# Binder design against a tautomerase cis-CaaD-like protein

The target was a tautomerase cis-CaaD-like domain-containing protein from leotiomyceta.

Target sequence: MPTWSFVLPAGTLSREEKDAIAPKITQIYTDGGLPAFYVHIFFDEYPVGSYYNSGRTPAKSALLTISHVARHFASEKESLAFHEMVDPILRPLFEPKGITWEYNVLLPSQDNWRIDGTVPPTTDNPTVLRQWAERNAAVPA

Starting minibinder: MRRNLTFEEILEIFRKRLTPEQFERFRRIYEAFLDFFPGIEDLAELLGIPLSDLLKRRAYNILVDYLGARGERVYREVFE

The two are predicted to dock like this:
């Protein structure tokens, strides 16, 4: 699990824009050896009256939550590196539209993470992780 | 140019082929990848591919994502 949840006013991103960025987001993690199916991306879109920012609707904002469970940040250096990789994906989507974009990263405990009822491998388990990545699915124990 | 290349060798190749502004952006993002994945050498070995192939794949993706067709052309002129 990386999970990226976009909270957006309806119509902020076209289907074409979503289709273009989803592989780029996934690629951050698969280039580092994580299985592709660990990556979940949601576009939660709301009509006028269902998303307020600055006391107004429609909002001129995008709000994201990024949840990392497969790997936590071991240092501020790793955290800053992640933000450097995220910026080039998000800035071209929102800056030309005049939309303020905001995100935070949640780091849930790996002890609370299950896929198909099993404890999933992380980057600390690279042999097992490779098996799951090649299959692109949970490997039965 | 299909030999195993180090991270620094890949940087030098693209320093010569990109404008200074393009290279600085490429370098910053590329170094960030290595800082986020500090075990990449071990991962390449366990995945059964040369480290240089992982490094080239990441370079390709950065070049295409931020320079589009020009980035792809630059990469292919070097490695294909």
């Amino acid at each position: 699990m990386p999970t990226w949840s976009f909270v957006l006013p309806a119509g902020t991103l076209s289907r074409e824009e979503k289709d273009a960025i989803a592989p780029k987001i996934t690629q951050i993690y698969t280039d580092g050896g994580l299985p592709a199916f660990y990556v979940h991306i949601f576009f939660d879109e709301y009509p006028v009256g269902s998303y307020y920012n600055s006391g107004r609707t429609p909002a001129k904002s995008a709000l994201l939550t990024i949840s990392h469970v497969a790997r936590h940040f071991a240092s501020e250096k790793e955290s800053l590196a992640f933000h450097e990789m995220v910026d080039p994906i998000l800035r071209p989507l929102f800056e030309p539209k005049g939309i303020t974009w905001e995100y935070n990263v949640l780091l849930p405990s790996q002890d609370n993470w299950r896929i198909d009822g099993t404890v999933p491998p992380t980057t600390d388990n690279p042999t097992v992780l490779r098996q799951w990545a090649e299959r692109n699915a949970a490997v039965p124990a | 140019m299909r030999r195993n290349l180090t991270f620094e060798e890949i940087l030098e190749i693209f320093r010569k082929r990109l404008t200074p502004e393009q290279f600085e952006r490429f370098r910053r993002i590329y170094e960030a990848f290595l800082d986020f994945f500090p075990g990449i050498e071990d991962l390449a070995e366990l995945l059964g591919i040369p480290l240089s192939d992982l490094l080239k794949r990441r370079a390709y993706n950065i070049l295409v994502d931020y320079l589009g067709a020009r980035g792809e052309r630059v990469y292919r002129e070097v490695f294909e």

All structures and changes in binding described here were predicted by computation, and none was measured.

## 1. Pro38Gln

Binder Pro38, in the loop after helix 2, rested against target Glu78. With Pro38Gln in place, the binder's predicted affinity slipped, and the starting design remained the incumbent.

The mutant could not be placed on the target with confidence. Proline restricts the backbone, so the more flexible glutamine may have loosened a loop that lay directly at the interface.

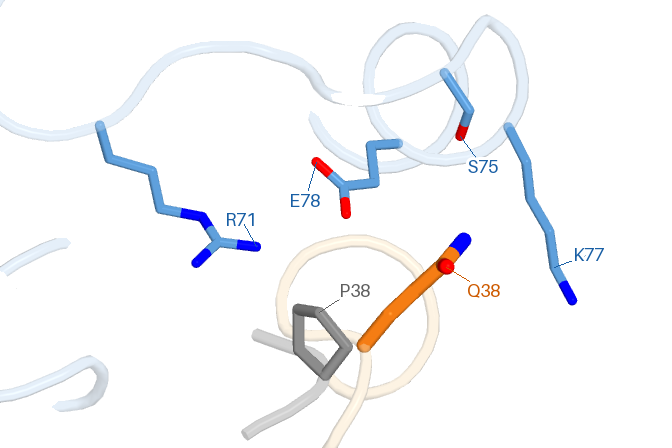
Pro38Gln near target Arg71, Lys77 and Glu78, with the old side chain in gray, the new one in orange and target residues in blue. These views use one predicted model apiece and draw its polar contacts as dashes; the text follows the consensus of the predictions, so the two can differ.

## 2. Ala32Arg + Asn61Val

Binder Ala32, on helix 2, touched target Ala81, while Asn61, on helix 4, lay against target Gln27 and hydrogen-bonded to Asp31. The double mutant was predicted to be a worse binder than the incumbent and was dropped.

No reliable complex emerged. Arginine may have been too long for the space beside Ala81, and the valine side chain could not hydrogen-bond to Asp31. Either could have caused the loss.

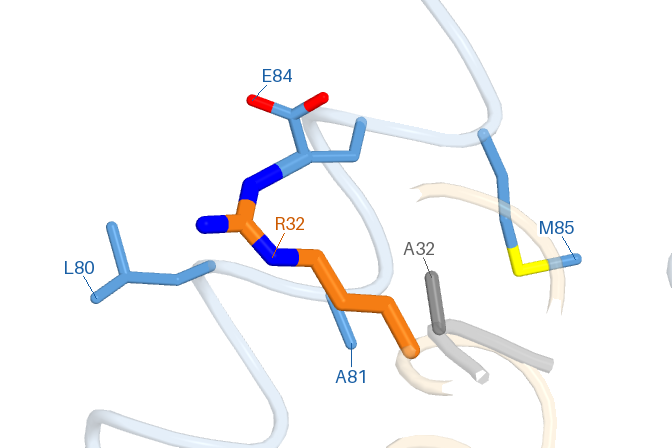
Ala32Arg beside target Leu80, Ala81, Glu84 and Met85.

## 3. Asn61Ser

This replacement changed only binder Asn61, the partner of target Gln27 and Asp31. Asn61Ser was predicted to be detrimental to binding, so asparagine stayed.

The mutant's position on the target was uncertain. Serine is polar but shorter, and probably could not both reach Asp31 and cover Gln27. Together with the valine mutant, this suggested that the site needed reach as well as a hydrogen-bond donor.

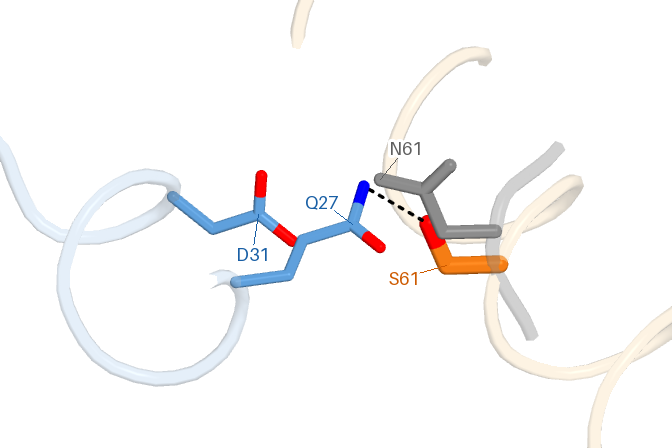
Asn61Ser facing target Gln27 and Asp31.

## 4. Leu43Arg

Binder Leu43, on helix 3, sat against Gly33 in a target loop. When Leu43Arg was compared with the incumbent, its predicted binding was judged better, and it became the new incumbent.

Arg43 lay against target Gly32 and Thr123, while binder Leu47 stopped packing against target Arg130. No salt bridge appeared, so the gain may have come from a longer side chain that spanned more target surface while leaving its charged tip in water.

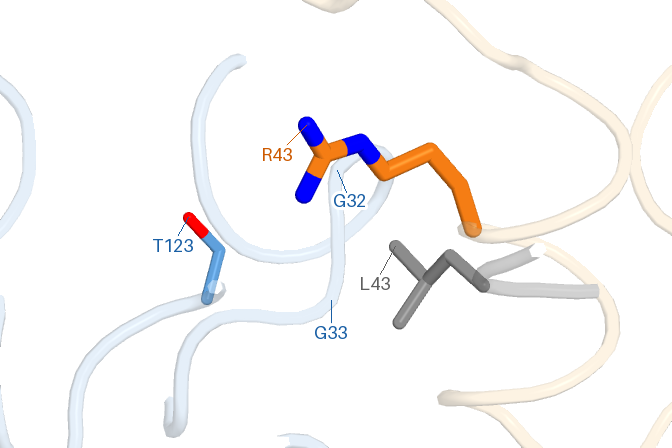
Leu43Arg with target Gly32, Gly33 and Thr123.

## 5. Phe33Leu + Phe37Tyr

Binder Phe33, on helix 2, covered target Asp31, Gly32 and Met85. Phe37, in the following loop, contacted target Tyr29, Gly32 and Arg71. Of mutant and incumbent, the mutant was predicted to bind far more weakly, and it was discarded.

It had no dependable binding mode. Both original rings lay over Gly32, whose lack of a side chain lets a flat group approach the backbone closely. Leucine removed one flat face and tyrosine added a hydroxyl to the other, but their effects could not be separated.

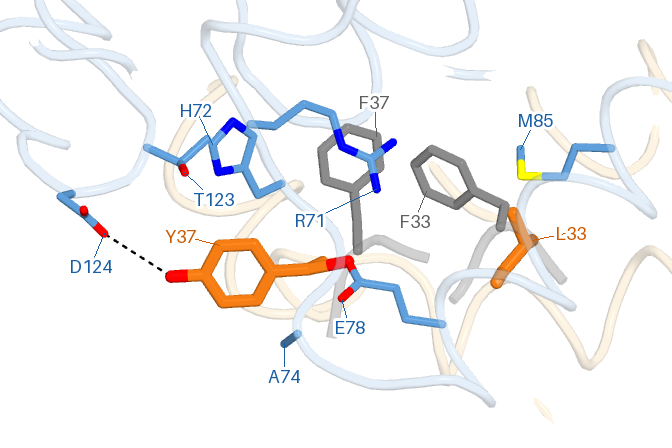
Phe33Leu + Phe37Tyr, with target residues including Arg71, Glu78, Met85 and Thr123.

## 6. Arg58Tyr + Asp65Trp

On binder helix 4, Arg58 packed against target Asp31 and formed a salt bridge with it. Asp65 touched target Lys24, with a hydrogen bond involving the backbone. Where both were made aromatic, predicted affinity fell steeply, and the incumbent stood.

The model found no convincing placement. Tyrosine gave up the charge pairing with Asp31, and tryptophan brought a bulky ring to a polar contact. Either or both may have been responsible.

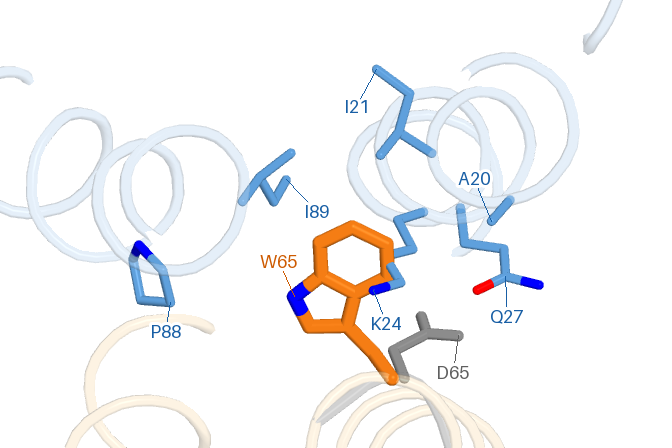
Asp65Trp laid onto the earlier design's pose, near target Lys24, Gln27, Pro88 and Ile89.

## 7. Glu45Lys + Arg58His

Binder Glu45, on helix 3, only grazed target Arg130, whereas Arg58 held the salt bridge to target Asp31. This mutant was predicted to be a much worse binder than the incumbent and was not kept.

Again the complex was poorly defined. Histidine is shorter than arginine and mostly uncharged, so loss of the salt bridge was a plausible cause shared with the previous mutant. Lys45 may also have been repelled by Arg130.

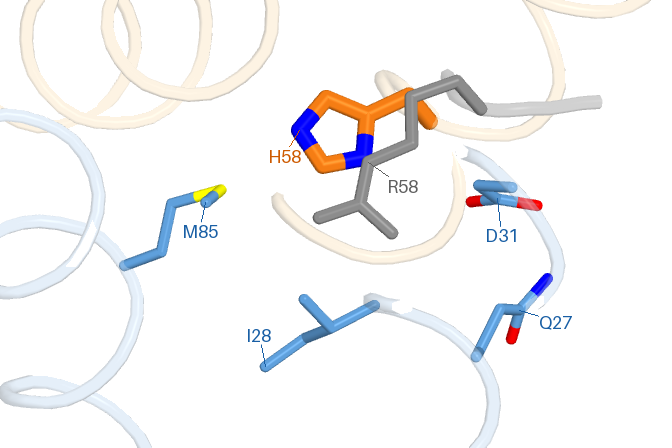
Arg58His near target Gln27, Ile28 and Asp31.

## 8. Asn61His

Binder Asn61 still touched target Gln27 and hydrogen-bonded to Asp31. Applied to the incumbent, Asn61His was predicted to benefit binding, and it was carried forward.

His61 kept both interactions, so the contacts alone did not explain the gain. Its ring may have covered Gln27 more fully while still donating a hydrogen bond, a combination of reach and polarity that neither serine nor valine offered.

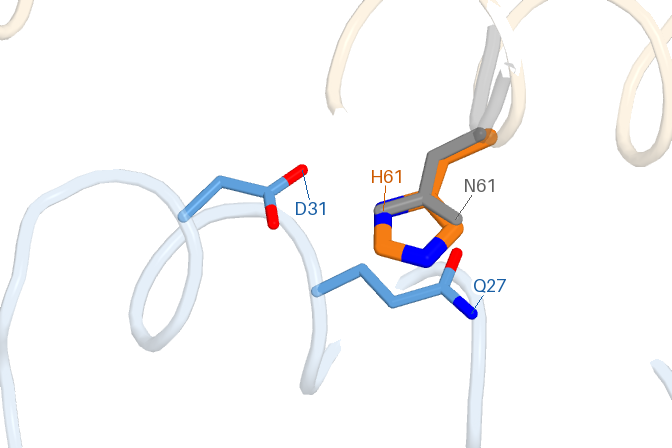
Asn61His alongside target Gln27 and Asp31.

## 9. Phe37Asn + Asp65Thr

Binder Phe37 lay against target Tyr29, Gly32 and Arg71, and Asp65 met target Lys24. Set against the incumbent, the mutant's computed binding was judged far worse, and both replacements were rejected.

Asn37 only brushed Gly32 and Arg71, and Thr65 touched target Pro88 instead of Lys24. Binder Phe33 lost its packing on target Gly32 and Met85, while Arg43 traded packing on Gly32 for a hydrogen bond to its backbone. Removing the ring at 37 may have unsettled its neighbours, although Thr65 could have contributed.

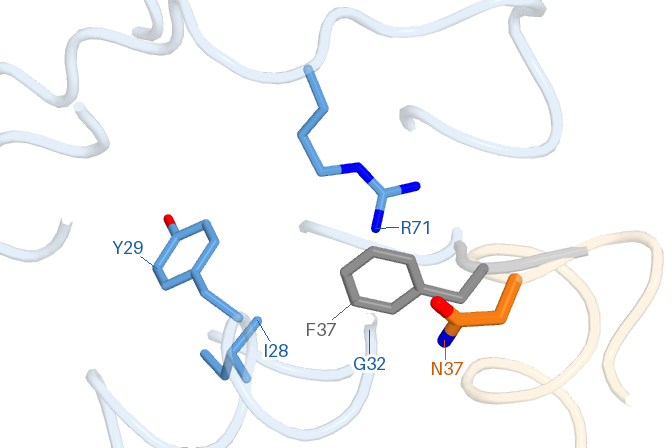
Phe37Asn among target Ile28, Tyr29, Gly32 and Arg71.

## 10. Leu54Met + Asp65Asn

Binder Leu54, on helix 4, made only glancing contact with target Asp31, and Asp65 remained against target Lys24. Between this mutant and the incumbent, the mutant was predicted to bind far more tightly, and it took over.

Met54 lightly touched Asp31 and Gly32. Asn65 stayed against Lys24, lost the backbone hydrogen bond and formed one to target Gln27. Binder Phe36 gained target Tyr29 and His68, and Ala32 took over contact with target Met85 from Phe33. Arg43 left target Gly32 and Thr123, so those contacts were evidently dispensable.

An amide can both donate and accept hydrogen bonds, which may have suited Gln27, and the binder appeared to settle differently around Phe36. Neither replacement could be credited alone.

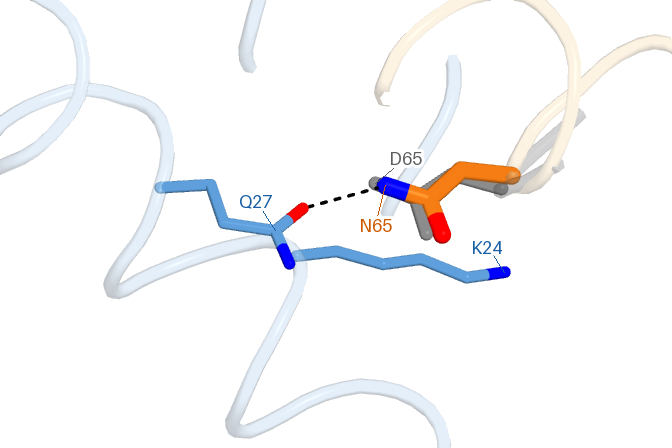
Asp65Asn with target Lys24 and Gln27.

## 11. Ala32Tyr + Leu46Met

Binder Ala32 now sat against target Ala81 and Met85, and Leu46, on helix 3, touched target Pro126. With these replacements, predicted affinity dropped sharply, leaving the incumbent unchanged.

No trustworthy pose was obtained. Like arginine earlier, tyrosine probably crowded a spot where binder helix 2 ran close to a target helix. An effect of Met46 could not be excluded.

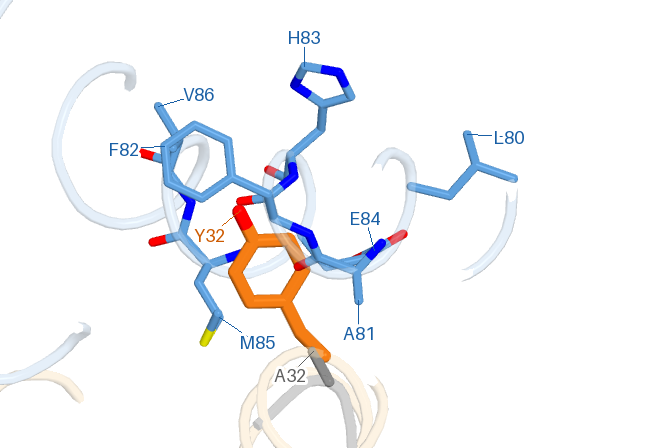
Ala32Tyr laid onto the earlier design's pose, beside target Ala81, Glu84 and Met85.

## 12. Phe37Asp

Binder Phe37 rested on target Tyr29 and Gly32. The Phe37Asp mutant was predicted to be a far poorer binder than the incumbent and was set aside.

Its docking was unresolved. Aspartate removed the ring and put a charge where shedding water would probably be costly, and nearby target Arg71 apparently did not compensate. This single replacement supported the view, suggested by the tyrosine and asparagine mutants, that the site preferred a nonpolar ring.

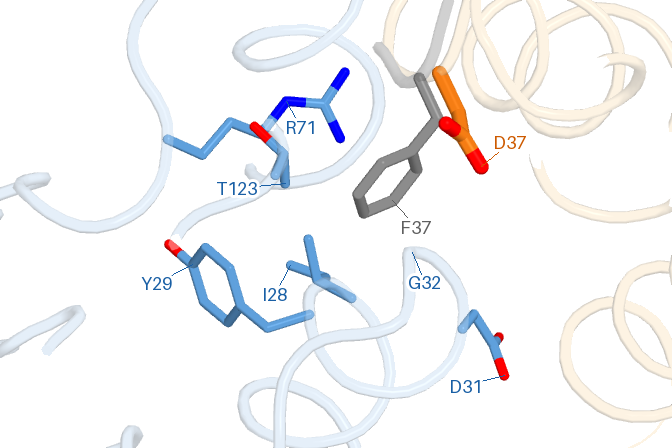
Phe37Asp near target Tyr29, Asp31, Gly32 and Arg71.

## 13. Phe36Trp + Met54Ile

Binder Phe36, at the end of helix 2, was surrounded by target Ile28, Tyr29, His68, Phe73, Phe82 and Met85, and made a backbone hydrogen bond with Arg71. Met54 skimmed target Asp31 and Gly32. Together, the replacements were predicted to be highly detrimental to binding, and neither was retained.

The mutant lacked a well-defined pose. Tryptophan may have overfilled the largely hydrophobic pocket, though the branched isoleucine could also have disturbed helix 4.

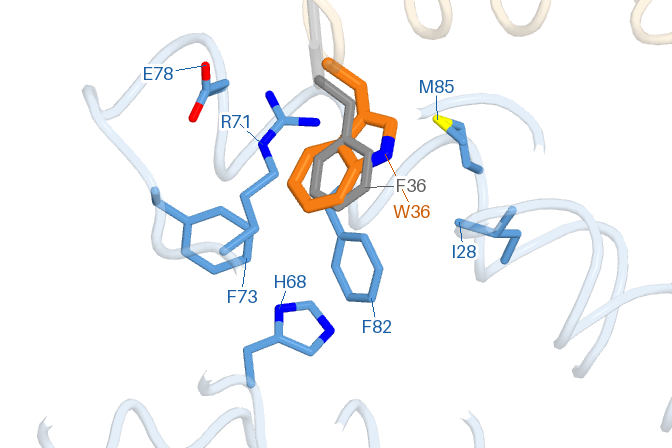
Phe36Trp amid target Ile28, His68, Phe73, Phe82 and Met85.

## 14. Gly39Asp + Tyr66His

Binder Gly39, in the loop before helix 3, had no consistent target contact. Tyr66, on helix 4, lay on target Pro88 and Ile89. Weighed against the incumbent, the mutant's predicted binding was judged better, and both replacements were adopted.

Asp39 formed a salt bridge with target Arg71, while His66 kept Pro88 but lost Ile89. Binder Phe33 regained target Met85 from Ala32, and Phe36 lost its backbone hydrogen bond. Arg43 moved from target Pro126 to Gly33, close to the like-charged Arg71. The salt bridge was a plausible source of the gain and may have offset that repulsion, but Asp39 was not tested alone.

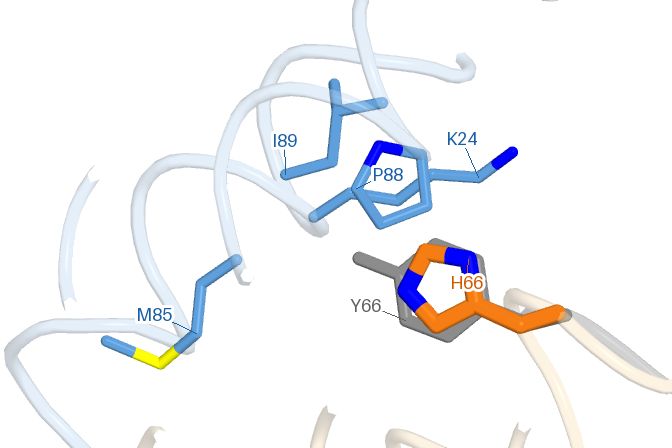
Tyr66His near target Met85, Pro88 and Ile89.

## 15. Phe33Tyr

Binder Phe33 again covered target Asp31, Gly32 and Met85. Compared with the incumbent, Phe33Tyr was predicted to bind more weakly, so phenylalanine stayed.

Tyr33 touched Asp31 and hydrogen-bonded to its backbone, but lost Gly32 and Met85. Binder Phe36 and Phe37 both lost target Tyr29, and Phe36 also lost His68. In return, Phe36 recovered its backbone bond with target Arg71, Arg43 touched target Thr123, and Leu47 touched target Arg130. Satisfying the hydroxyl seemed to cost more in central packing than these contacts repaid.

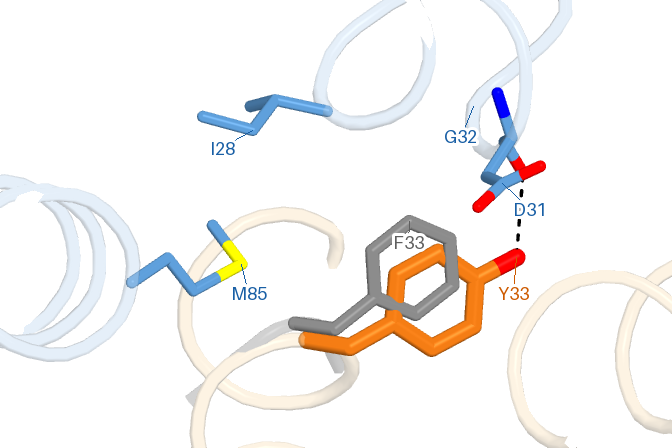
Phe33Tyr with target Ile28, Asp31, Gly32 and Met85.

## 16. Arg28Asn + Phe33Pro

On binder helix 2, Arg28 formed a salt bridge with target Glu84, and Phe33 spanned target Asp31, Gly32 and Met85. When both were replaced, predicted affinity plunged, and the incumbent was kept.

The model could not settle on a complex. Asparagine lacked the charge to pair with Glu84, while proline removed the ring and probably distorted the helix carrying Phe36. Their shares of the loss were unknown.

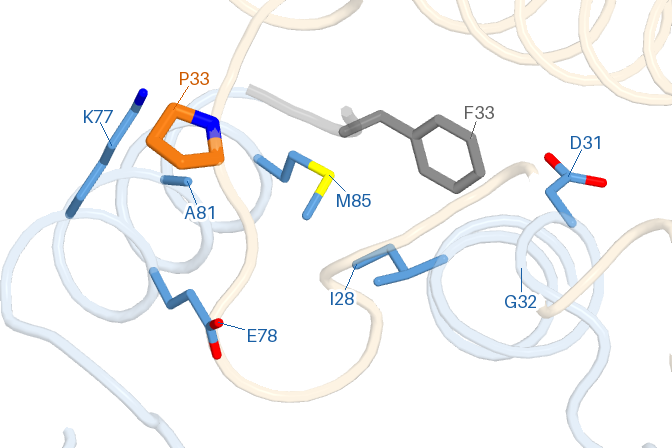
Phe33Pro laid onto the earlier design's pose, near target Asp31, Gly32, Ala81 and Met85.

## 17. Phe36Leu + Ile40Ala

Binder Phe36 filled the pocket formed by target Ile28, Tyr29, His68, Arg71, Phe73, Phe82 and Met85. Ile40, on helix 3, had only marginal contact with target Asp31 and Gly32. The mutant was predicted to be a much weaker binder than the incumbent and was discarded.

No credible pose resulted. Leucine may have underfilled the pocket and given up ring-to-ring contacts, which, alongside the tryptophan mutant, suggested a close fit for phenylalanine. Ala40 may also have weakened the binder's own packing.

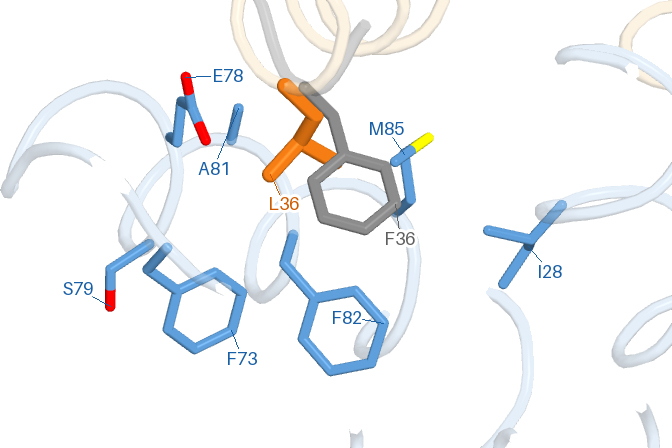
Phe36Leu laid onto the earlier design's pose, among target Ile28, Phe73, Phe82 and Met85.

## The best design

The best design was mutant 14, carrying Gly39Asp + Leu43Arg + Leu54Met + Asn61His + Asp65Asn + Tyr66His. It had a confidently modelled interface and was predicted to bind far better than the starting design.

Final sequence: MRRNLTFEEILEIFRKRLTPEQFERFRRIYEAFLDFFPDIEDRAELLGIPLSDMLKRRAYHILVNHLGARGERVYREVFE

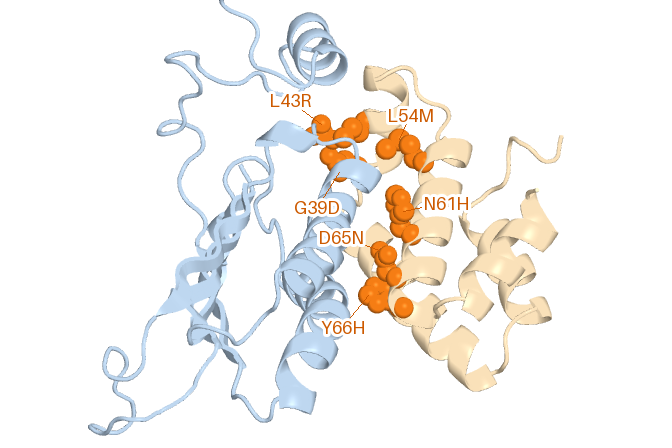
The final complex, with the target in pale blue, the binder in pale orange and the side chains that differ from the start as orange spheres.

## What the predictions favored

The predictions favored an interface built on three binder phenylalanines: Phe36 in the pocket lined by target Tyr29, Phe73, Phe82 and Met85, Phe33 over target Gly32 and Met85, and Phe37 over target Tyr29 and Gly32. Every mutant that altered one fared worse, though only positions 33 and 37 were changed alone. Nearby, the preferred designs kept a small Ala32 against target Ala81 and a rigid Pro38 against target Glu78.

Around this centre, they favored complementary polar side chains. Binder Arg58 and His61 engaged target Asp31, Asn65 bonded to target Gln27, and Arg28 and Asp39 paired with target Glu84 and Arg71, respectively. Arginine was preferred to leucine at binder position 43, although its contacts shifted. Met54 by target Gly32 and His66 on target Pro88 each arrived in a successful pair, so their individual value remained uncertain.

The changes to avoid, on these predictions, were added polarity at binder positions 33 and 37, a short or nonpolar side chain at 61, and loss of the proline at 38. Paired replacements also argued, less directly, against bulk at 32, resizing Phe36 and removing the positive charge at 58.